# Mutating a nanobody against a GNAT family acetyltransferase

The target, a GNAT family acetyltransferase from Halobacteria, possibly just one domain: MSETPDGVEVRPYEPGDAAAFWELKRGFELGIGEGTGGDDKLTTYEAKLTDDYRERYLSWVERCASDDPGCVVVAEAVSGGGDGDGGVESDGDDGDDDRGDDATLVGYAFALPEEMTFIWDAAVLNELFLDADYRGTGVADELMEAVLDHARSQELPLDRIVLDVDEANDRARAFYDRYGFDHWGELVARDL

The starting nanobody, numbered sequentially rather than by an antibody scheme: QVQLVETGGGSVQAGDSLTLSCAASERNDNIAAMGWYRQVPGKEREPVAALRVSSSFKNYADSVEGRFTISRDNAKNTMYLRMSSLKPEDTAVYYCAALVDLPGAGFQLYWGQGTQVTVSS

Structure prediction before any mutation:
């Protein structure tokens, strides 16, 4: 049985979330939290986190959330519970932010929008990240349940959701195993 | 960083054929899938055809099945959409899309800038 921990709300992404969401995305890419990243990716992914990439990525997220609401969900700490660093440093006077100044995003999940499911005839969980301070609190379970509920609402030819996880990431694999994910296929690679 | 360049668009008459090309500009060994989407002004972008790189899987929208064929030339890193029996309702901007797999880090989506196809009756 999943329930939202006190002081955390899982909700759809909204445009005012962009700056906070980017900090979570940085965490995902750098492998700081319990996402799908591996240890040897830190240097490579840090180099790709340019201002140009930030703009393209956030534009993509905004379009996905607009076109298929609920495919991007965030976990928001609304009452200050678990005051981690969460990346809340928003002292700037950004007059567009109507969200509460105390809100902190601590995790997210990003399923590909329905138009991209055409490629696999399946829903795709693309990214899942949770701030390490919220590990073991049930928030990851709430993010997963929101994604699964959204995937069930998509018009899918197969009743299936897929994801990619690094084979060395035992914690993520154990988490996904609890949700019934089993091996389906693999990508193989070689050095150039 | 993958850059996608579409070519082959243009104006044709109903019943004609046209082939679109989408070339990946540089290293794309991690491209897992590619597809064509189209958008008529004032309407939502819709899928047209897609393929997965490592298999024979292909999918087509109902409105184009039997008339359009998607293919890929692995040696050239180029995807094609051969469009036959074109109809005025195929008029749209056609976009190439690629999903690049970063193992364990999810897919990254790249779009081309689009190429106009106009079919006159």
């Amino acid at each position: 049985m999943s329930e939202t921990p006190d002081g955390v709300e899982v909700r759809p992404y909204e445009p005012g979330d962009a700056a906070a969401f980017w900090e979570l995305k940085r965490g995902f890419e750098l492998g700081i939290g319990e996402g799908t990243g591996g240890d040897d990716k830190l240097t490579t992914y840090e180099a790709k986190l340019t201002d140009d990439y930030r703009e393209r990525y956030l534009s993509w997220v905004e379009r996905c959330a607009s076109d298929d609401p609920g495919c991007v969900v965030v976990a928001e700490a609304v009452s200050g519970g678990g005051d981690g660093d969460g990346g809340v440093e928003s002292d700037g006077d950004d007059g567009d932010d109507d969200r509460g100044d105390d809100a902190t995003l601590v995790g997210y999940a990003f399923a590909l929008p329905e138009e991209m499911t055409f490629i696999w005839d399946a829903a795709v969980l693309n990214e899942l990240f949770l701030d390490a301070d919220y590990r073991g609190t049930g928030v990851a379970d709430e993010l997963m349940e929101a994604v699964l509920d959204h995937a069930r609402s998509q018009e899918l030819p197969l009743d299936r959701i897929v994801l990619d996880v690094d084979e060395a990431n035992d914690r993520a694999r154990a988490f996904y195993d609890r949700y019934g994910f089993d091996h389906w296929g693999e990508l193989v690679a070689r050095d150039l | 960083q993958v850059q996608l360049v579409e070519t082959g668009g243009g104006s044709v008459q109903a019943g004609d054929s046209l082939t679109l090309s989408c070339a990946a500009s540089e290293r794309n060994d991690n491209i897992a899938a590619m597809g064509w989407y189209r958008q008529v002004p004032g309407k939502e972008r819709e899928p047209v055809a897609a393929l997965r790189v490592s298999s024979s899987f292909k999918n087509y929208a109902d409105s184009v099945e039997g008339r359009f064929t998607i293919s890929r030339d692995n040696a050239k890193n180029t995807m094609y959409l051969r469009m036959s029996s074109l109809k005025p309702e195929d008029t749209a901007v056609y976009y190439c899309a690629a999903l690049v797999d970063l193992p364990g880090a999810g897919f990254q989506l790249y779009w081309g800038q689009g190429t106009q196809v106009t079919v006159s009756s």

Every structure and outcome here is computed, and none rests on a binding measurement.

## Step 1

Problem: Asp29Ser/Arg52Phe/Ala105Ser/Gly106Ser alters all three of the nanobody's binding loops, the CDRs. The starting sequence, our working design, cannot be placed reliably on the target, so these residues have no known partners. Is the target predicted to be held more firmly after the change?

Solution: No, less firmly. The placement stays uncertain, and we cannot blame any one mutation.

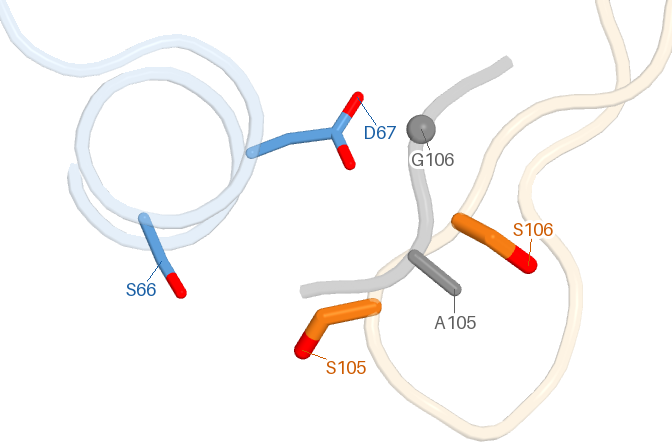
Ala105Ser/Gly106Ser with target Ser66 and Asp67, the old binder overlaid on the new pose; old side chains are gray, new ones orange and target residues blue. These views use one predicted model apiece and draw its polar contacts as dashes; the text goes by what most predictions agree on, which may be fewer bonds.

## Step 2

Problem: Asn59Thr/Gly104Ala changes CDR2 and CDR3 at positions with no established contacts. Is the variant predicted to be stronger or weaker than the working design?

Solution: Weaker. Threonine adds branching and alanine restricts the backbone, but without a dependable pose we cannot tell whether either matters.

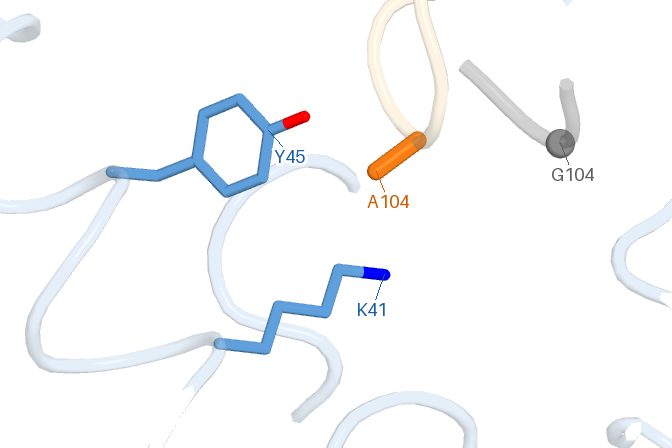
Gly104Ala with target Lys41 and Tyr45, the old binder overlaid on the new pose.

## Step 3

Problem: Arg52Leu replaces a positively charged CDR2 residue, whose partners are unknown, with a hydrophobic one. Is binding predicted to improve?

Solution: No, it worsens. No contacts can be assigned, though losing a positive charge may be costly against such an acidic target.

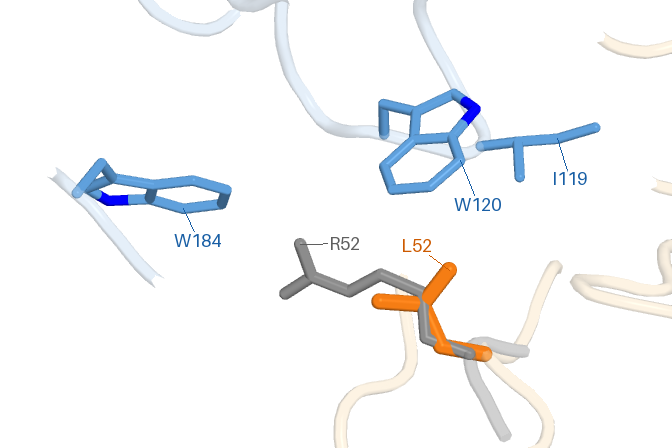
Arg52Leu with target Ile119, Trp120 and Trp184.

## Step 4

Problem: Ala50Ile/Arg52Ser/Leu99Tyr/Phe107Tyr changes two residues each in CDR2 and CDR3, all with unresolved contacts. How does it fare in the prediction?

Solution: It fares worse, and its position remains unsettled. Every variant lacking Arg52 has now lost ground, although only step 3 tests that position alone.

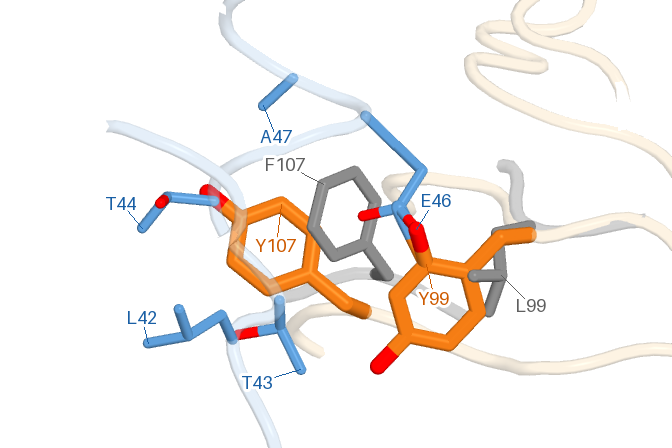
Phe107Tyr/Leu99Tyr with target Leu42, Thr43 and Glu46, the old binder overlaid on the new pose.

## Step 5

Problem: Suppose we swap in Gly104Asn/Phe107His, putting polar side chains at two CDR3 positions with no clear partners. Would that be a predicted upgrade?

Solution: No, a downgrade. The loop loses both a flexible glycine and a hydrophobic ring, and no reliable contacts tell us which counts.

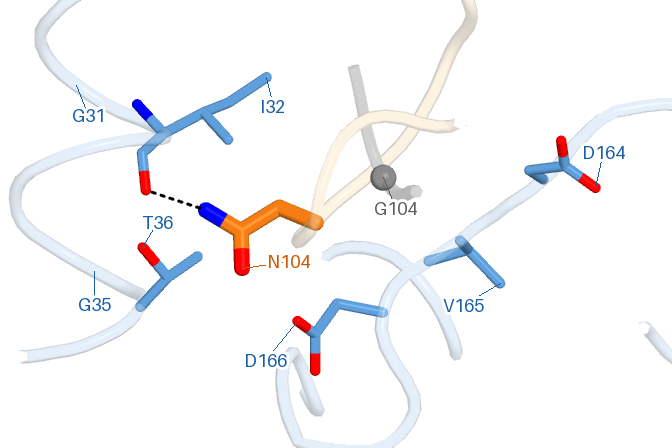
Gly104Asn with target Ile32, Thr36, Asp164 and Asp166.

## Step 6

Problem: Ala50Tyr/Asp101Glu/Gly104Phe/Phe107Tyr enlarges one CDR2 residue and three in CDR3, none with a defined contact. Would this be a move backward?

Solution: Yes, predicted binding worsens. Two extra aromatic rings offer more surface to bury, yet no convincing arrangement emerges.

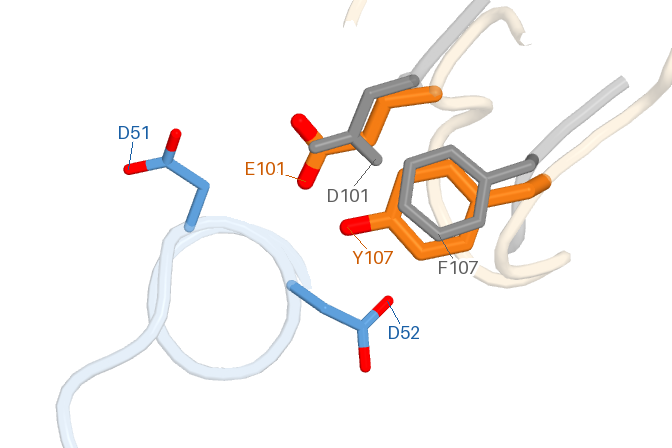
Phe107Tyr/Asp101Glu with target Asp51 and Asp52, the old binder overlaid on the new pose.

## Step 7

Problem: Asp101Tyr trades a small acidic CDR3 residue, its neighbors on the target unknown, for a large neutral ring. Does the modelled grip become firmer?

Solution: No, looser. We have no contacts to explain why, but removing this negative charge does not guarantee a gain.

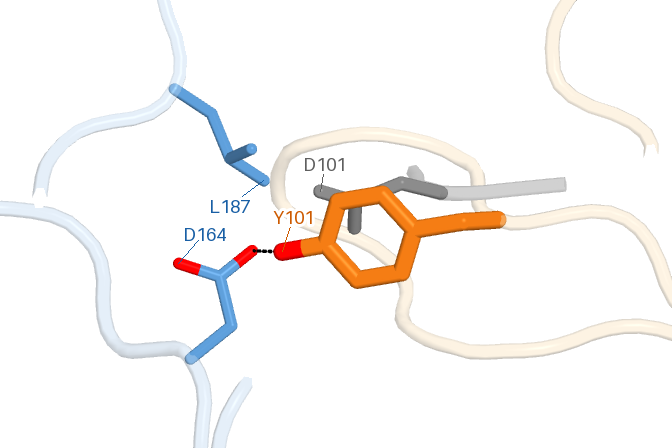
Asp101Tyr with target Asp164 and Leu187.

## Step 8

Problem: Gln108Trp puts the largest side chain into CDR3, in place of a glutamine with no assignable partner. Which describes the predicted result, a stronger binder or a weaker one?

Solution: Neither; it is roughly equivalent. The indole ring seems tolerated, but does not settle the nanobody on a site.

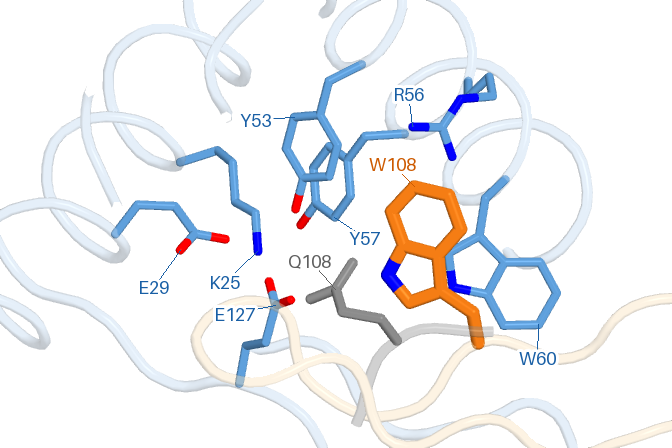
Gln108Trp with target Tyr53, Arg56, Tyr57 and Trp60.

## Step 9

Problem: Pro103Thr removes a backbone-constraining ring from CDR3, where contacts are still undefined. Is the nanobody expected to bind better?

Solution: No, about the same. The pose is still doubtful, and proline appears dispensable here.

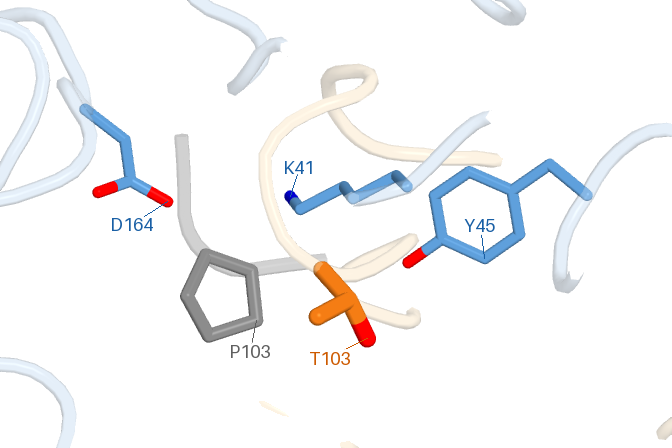
Pro103Thr with target Lys41, Tyr45 and Asp164.

## Step 10

Problem: Asp29Tyr/Leu102Arg/Phe107Leu/Leu109Arg removes an acid from CDR1 and reworks CDR3 with two arginines and a leucine. None of the old residues has a trustworthy contact. How does the prediction compare with the working design?

Solution: It comes out worse, again without a clear placement. Added positive charge is evidently no sure route to this acidic target.

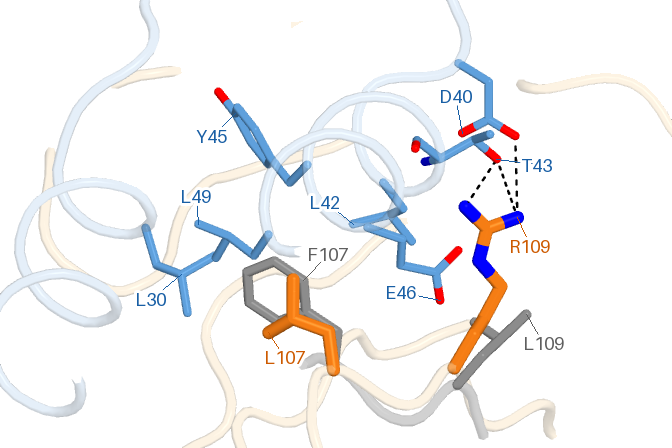
Phe107Leu/Leu109Arg with target Leu30, Leu42, Tyr45 and Glu46, the old binder overlaid on the new pose.

## Step 11

Problem: Suppose we make only Leu102Val, shortening a CDR3 side chain whose contacts we cannot identify. Is that an upgrade in predicted binding?

Solution: No, a downgrade. Branching next to the backbone could alter the loop's shape, but no dependable structure confirms this.

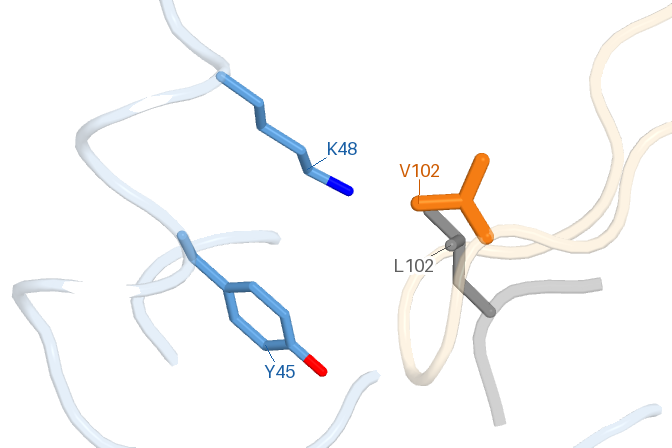
Leu102Val with target Tyr45 and Lys48.

## Step 12

Problem: Gly104Lys adds a long, positive side chain to CDR3, at a glycine with no established partner. Would it set the nanobody back?

Solution: Yes, computed binding weakens. The pose remains unresolved, but this time the loss belongs to position 104 alone.

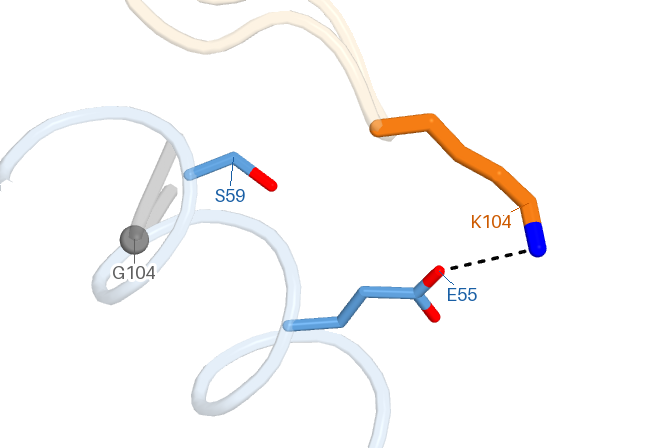
Gly104Lys with target Glu55 and Ser59, the old binder overlaid on the new pose.

## Step 13

Problem: Gly104Tyr gives the same unplaced glycine an aromatic ring. Is the target predicted to be bound more firmly?

Solution: No, less firmly, with the site still uncertain. Variants carrying alanine, asparagine, phenylalanine, lysine or tyrosine here have all done worse, the last two as single mutations. Perhaps the loop needs a backbone shape that glycine adopts most easily.

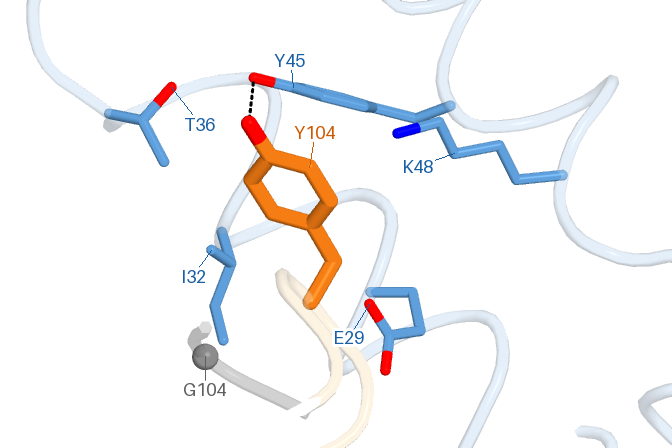
Gly104Tyr with target Glu29, Ile32, Tyr45 and Lys48, the old binder overlaid on the new pose.

## Step 14

Problem: Ala33Gly/Asp101Asn removes a methyl group from CDR1 and turns a CDR3 acid into an amide. Neither old residue has a contact we can trust. Is the predicted binder stronger or weaker?

Solution: Stronger, and it becomes the working design. We now have a credible pose, in which Gly33 grazes the target's Ile119 and Asn101 hydrogen-bonds to the target's Asp164.

An aspartate would probably be repelled by that acid, whereas asparagine can donate a hydrogen bond from nearly the same shape. Tyrosine may have been too bulky for the job in step 7, and glutamate kept the charge in step 6. Still, Gly33 arrives together with Asn101, so neither earns the credit alone.

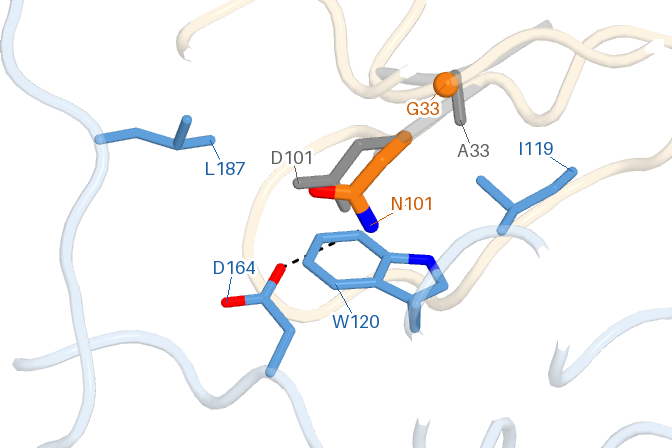
Asp101Asn/Ala33Gly with target Ile119, Trp120, Asp164 and Leu187.

## Step 15

Problem: Consider Ile31Arg/Pro103Gly/Ala105Val/Phe107Tyr. In CDR1, Ile31 makes no lasting contact. In CDR3, Pro103 brushes the target's Asp164 and Asp166, and Ala105 brushes its Phe28 and Ile32. Phe107 rests against the target's Trp120, Val124 and Asn126, with a backbone hydrogen bond to Asn126. Is binding predicted to improve?

Solution: Yes, it improves, and all four mutations join the working design. Arg31 forms a salt bridge with the target's Asp164 and lies against Leu187. Gly103 just reaches the target's Tyr45, while Val105 sits against its Phe28. Tyr107 keeps the Trp120 contact and the backbone bond, and adds a hydrogen bond to Asp164.

Elsewhere, the nanobody's Gln1 gains a hydrogen bond to the target's Arg56 and Leu99 meets its Met116, while Gly104 loses a backbone bond to Asp164.

Side-chain partners for Asp164 and fuller coverage of Phe28 plausibly explain the gain, but no mutation is isolated. Phe107Tyr also appeared in the unsuccessful steps 4 and 6, so any benefit probably depends on its surroundings.

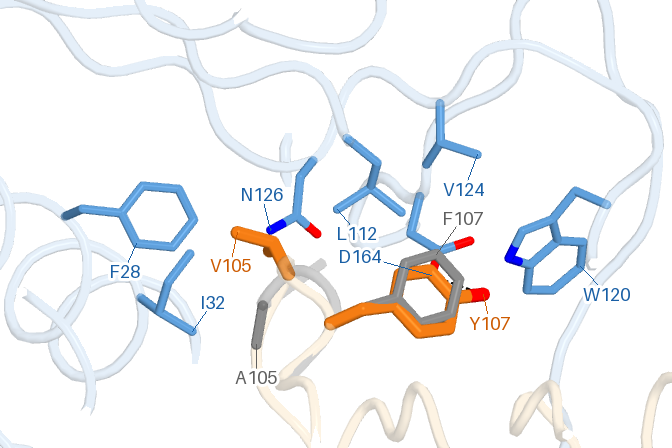
Phe107Tyr/Ala105Val with target Phe28, Trp120, Asn126 and Asp164.

## Step 16

Problem: Leu109Gly removes a CDR3 side chain that nestles against the target's Trp60 and Met116. How does this variant fare in the prediction?

Solution: It fares far better and becomes the working design. Gly109 only skims Trp60, and the nanobody's Tyr37 loses contact with Met116. However, new backbone hydrogen bonds link Val105 to the target's Lys25 and Glu29, and Tyr107 to its Trp60.

The leucine may have propped the loop away from the surface, with glycine supplying the room or flexibility to settle closer. A side chain can make contacts and still be a liability.

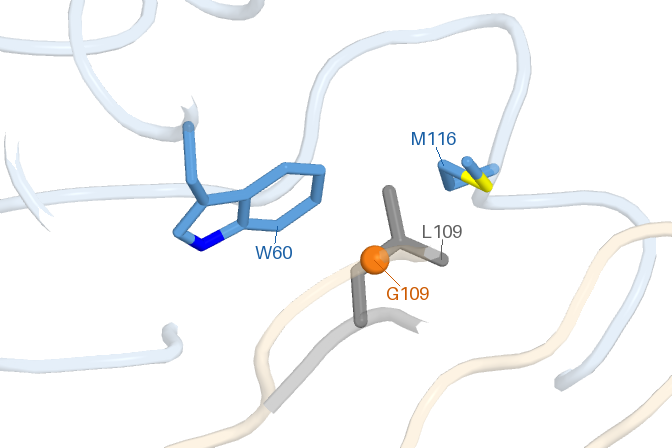
Leu109Gly with target Trp60 and Met116.

## What the target wants

The best design carries Ile31Arg/Ala33Gly/Asp101Asn/Pro103Gly/Ala105Val/Phe107Tyr/Leu109Gly, and is predicted to bind far better than the start, with a confidently modelled interface.

Its sequence: QVQLVETGGGSVQAGDSLTLSCAASERNDNRAGMGWYRQVPGKEREPVAALRVSSSFKNYADSVEGRFTISRDNAKNTMYLRMSSLKPEDTAVYYCAALVNLGGVGYQGYWGQGTQVTVSS

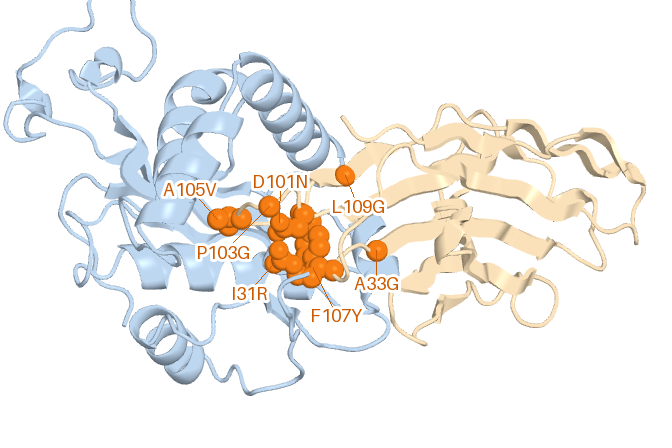
The final complex, with the target pale blue, the binder pale orange and side chains that differ from the start as orange spheres.

The predictions favor hydrophobic coverage of the target's Trp60, Leu112, Met116, Ile119 and Trp120, all reached by the nanobody's Leu99. Around it, Pro47 and Ala50 meet the target's Phe118, and Trp111 covers its Glu115 and Met116. Polar residues secure the edges: Arg52, Asn59 and Tyr37 hydrogen-bond to the target's backbone at Ile119, Phe118 and Glu115 respectively. Arg45 pairs with Glu115, although it also lies near the target's like-charged Arg63.

In CDR3, they favor glycine at 103, 104 and 109, with backbone groups free to bond to the target's helices. A compact hydrophobic residue at 105 suits the target's Phe28, and Gln108 bonds to its Tyr53 while lying against Tyr57 and Trp60. Tyrosine at 107 offers a ring to Trp120 and a hydrogen bond to Asp164. Asn101 and Arg31 are retained, but their bonds to Asp164 are not evident in the final model, where Arg31 rests on the target's Leu187.

The predictions argue against replacing the nanobody's Arg52, Leu102 or Gly104, and against tyrosine at 101, though those tests precede any reliable pose. Most clearly, they favor glycine over the bulky leucine at 109.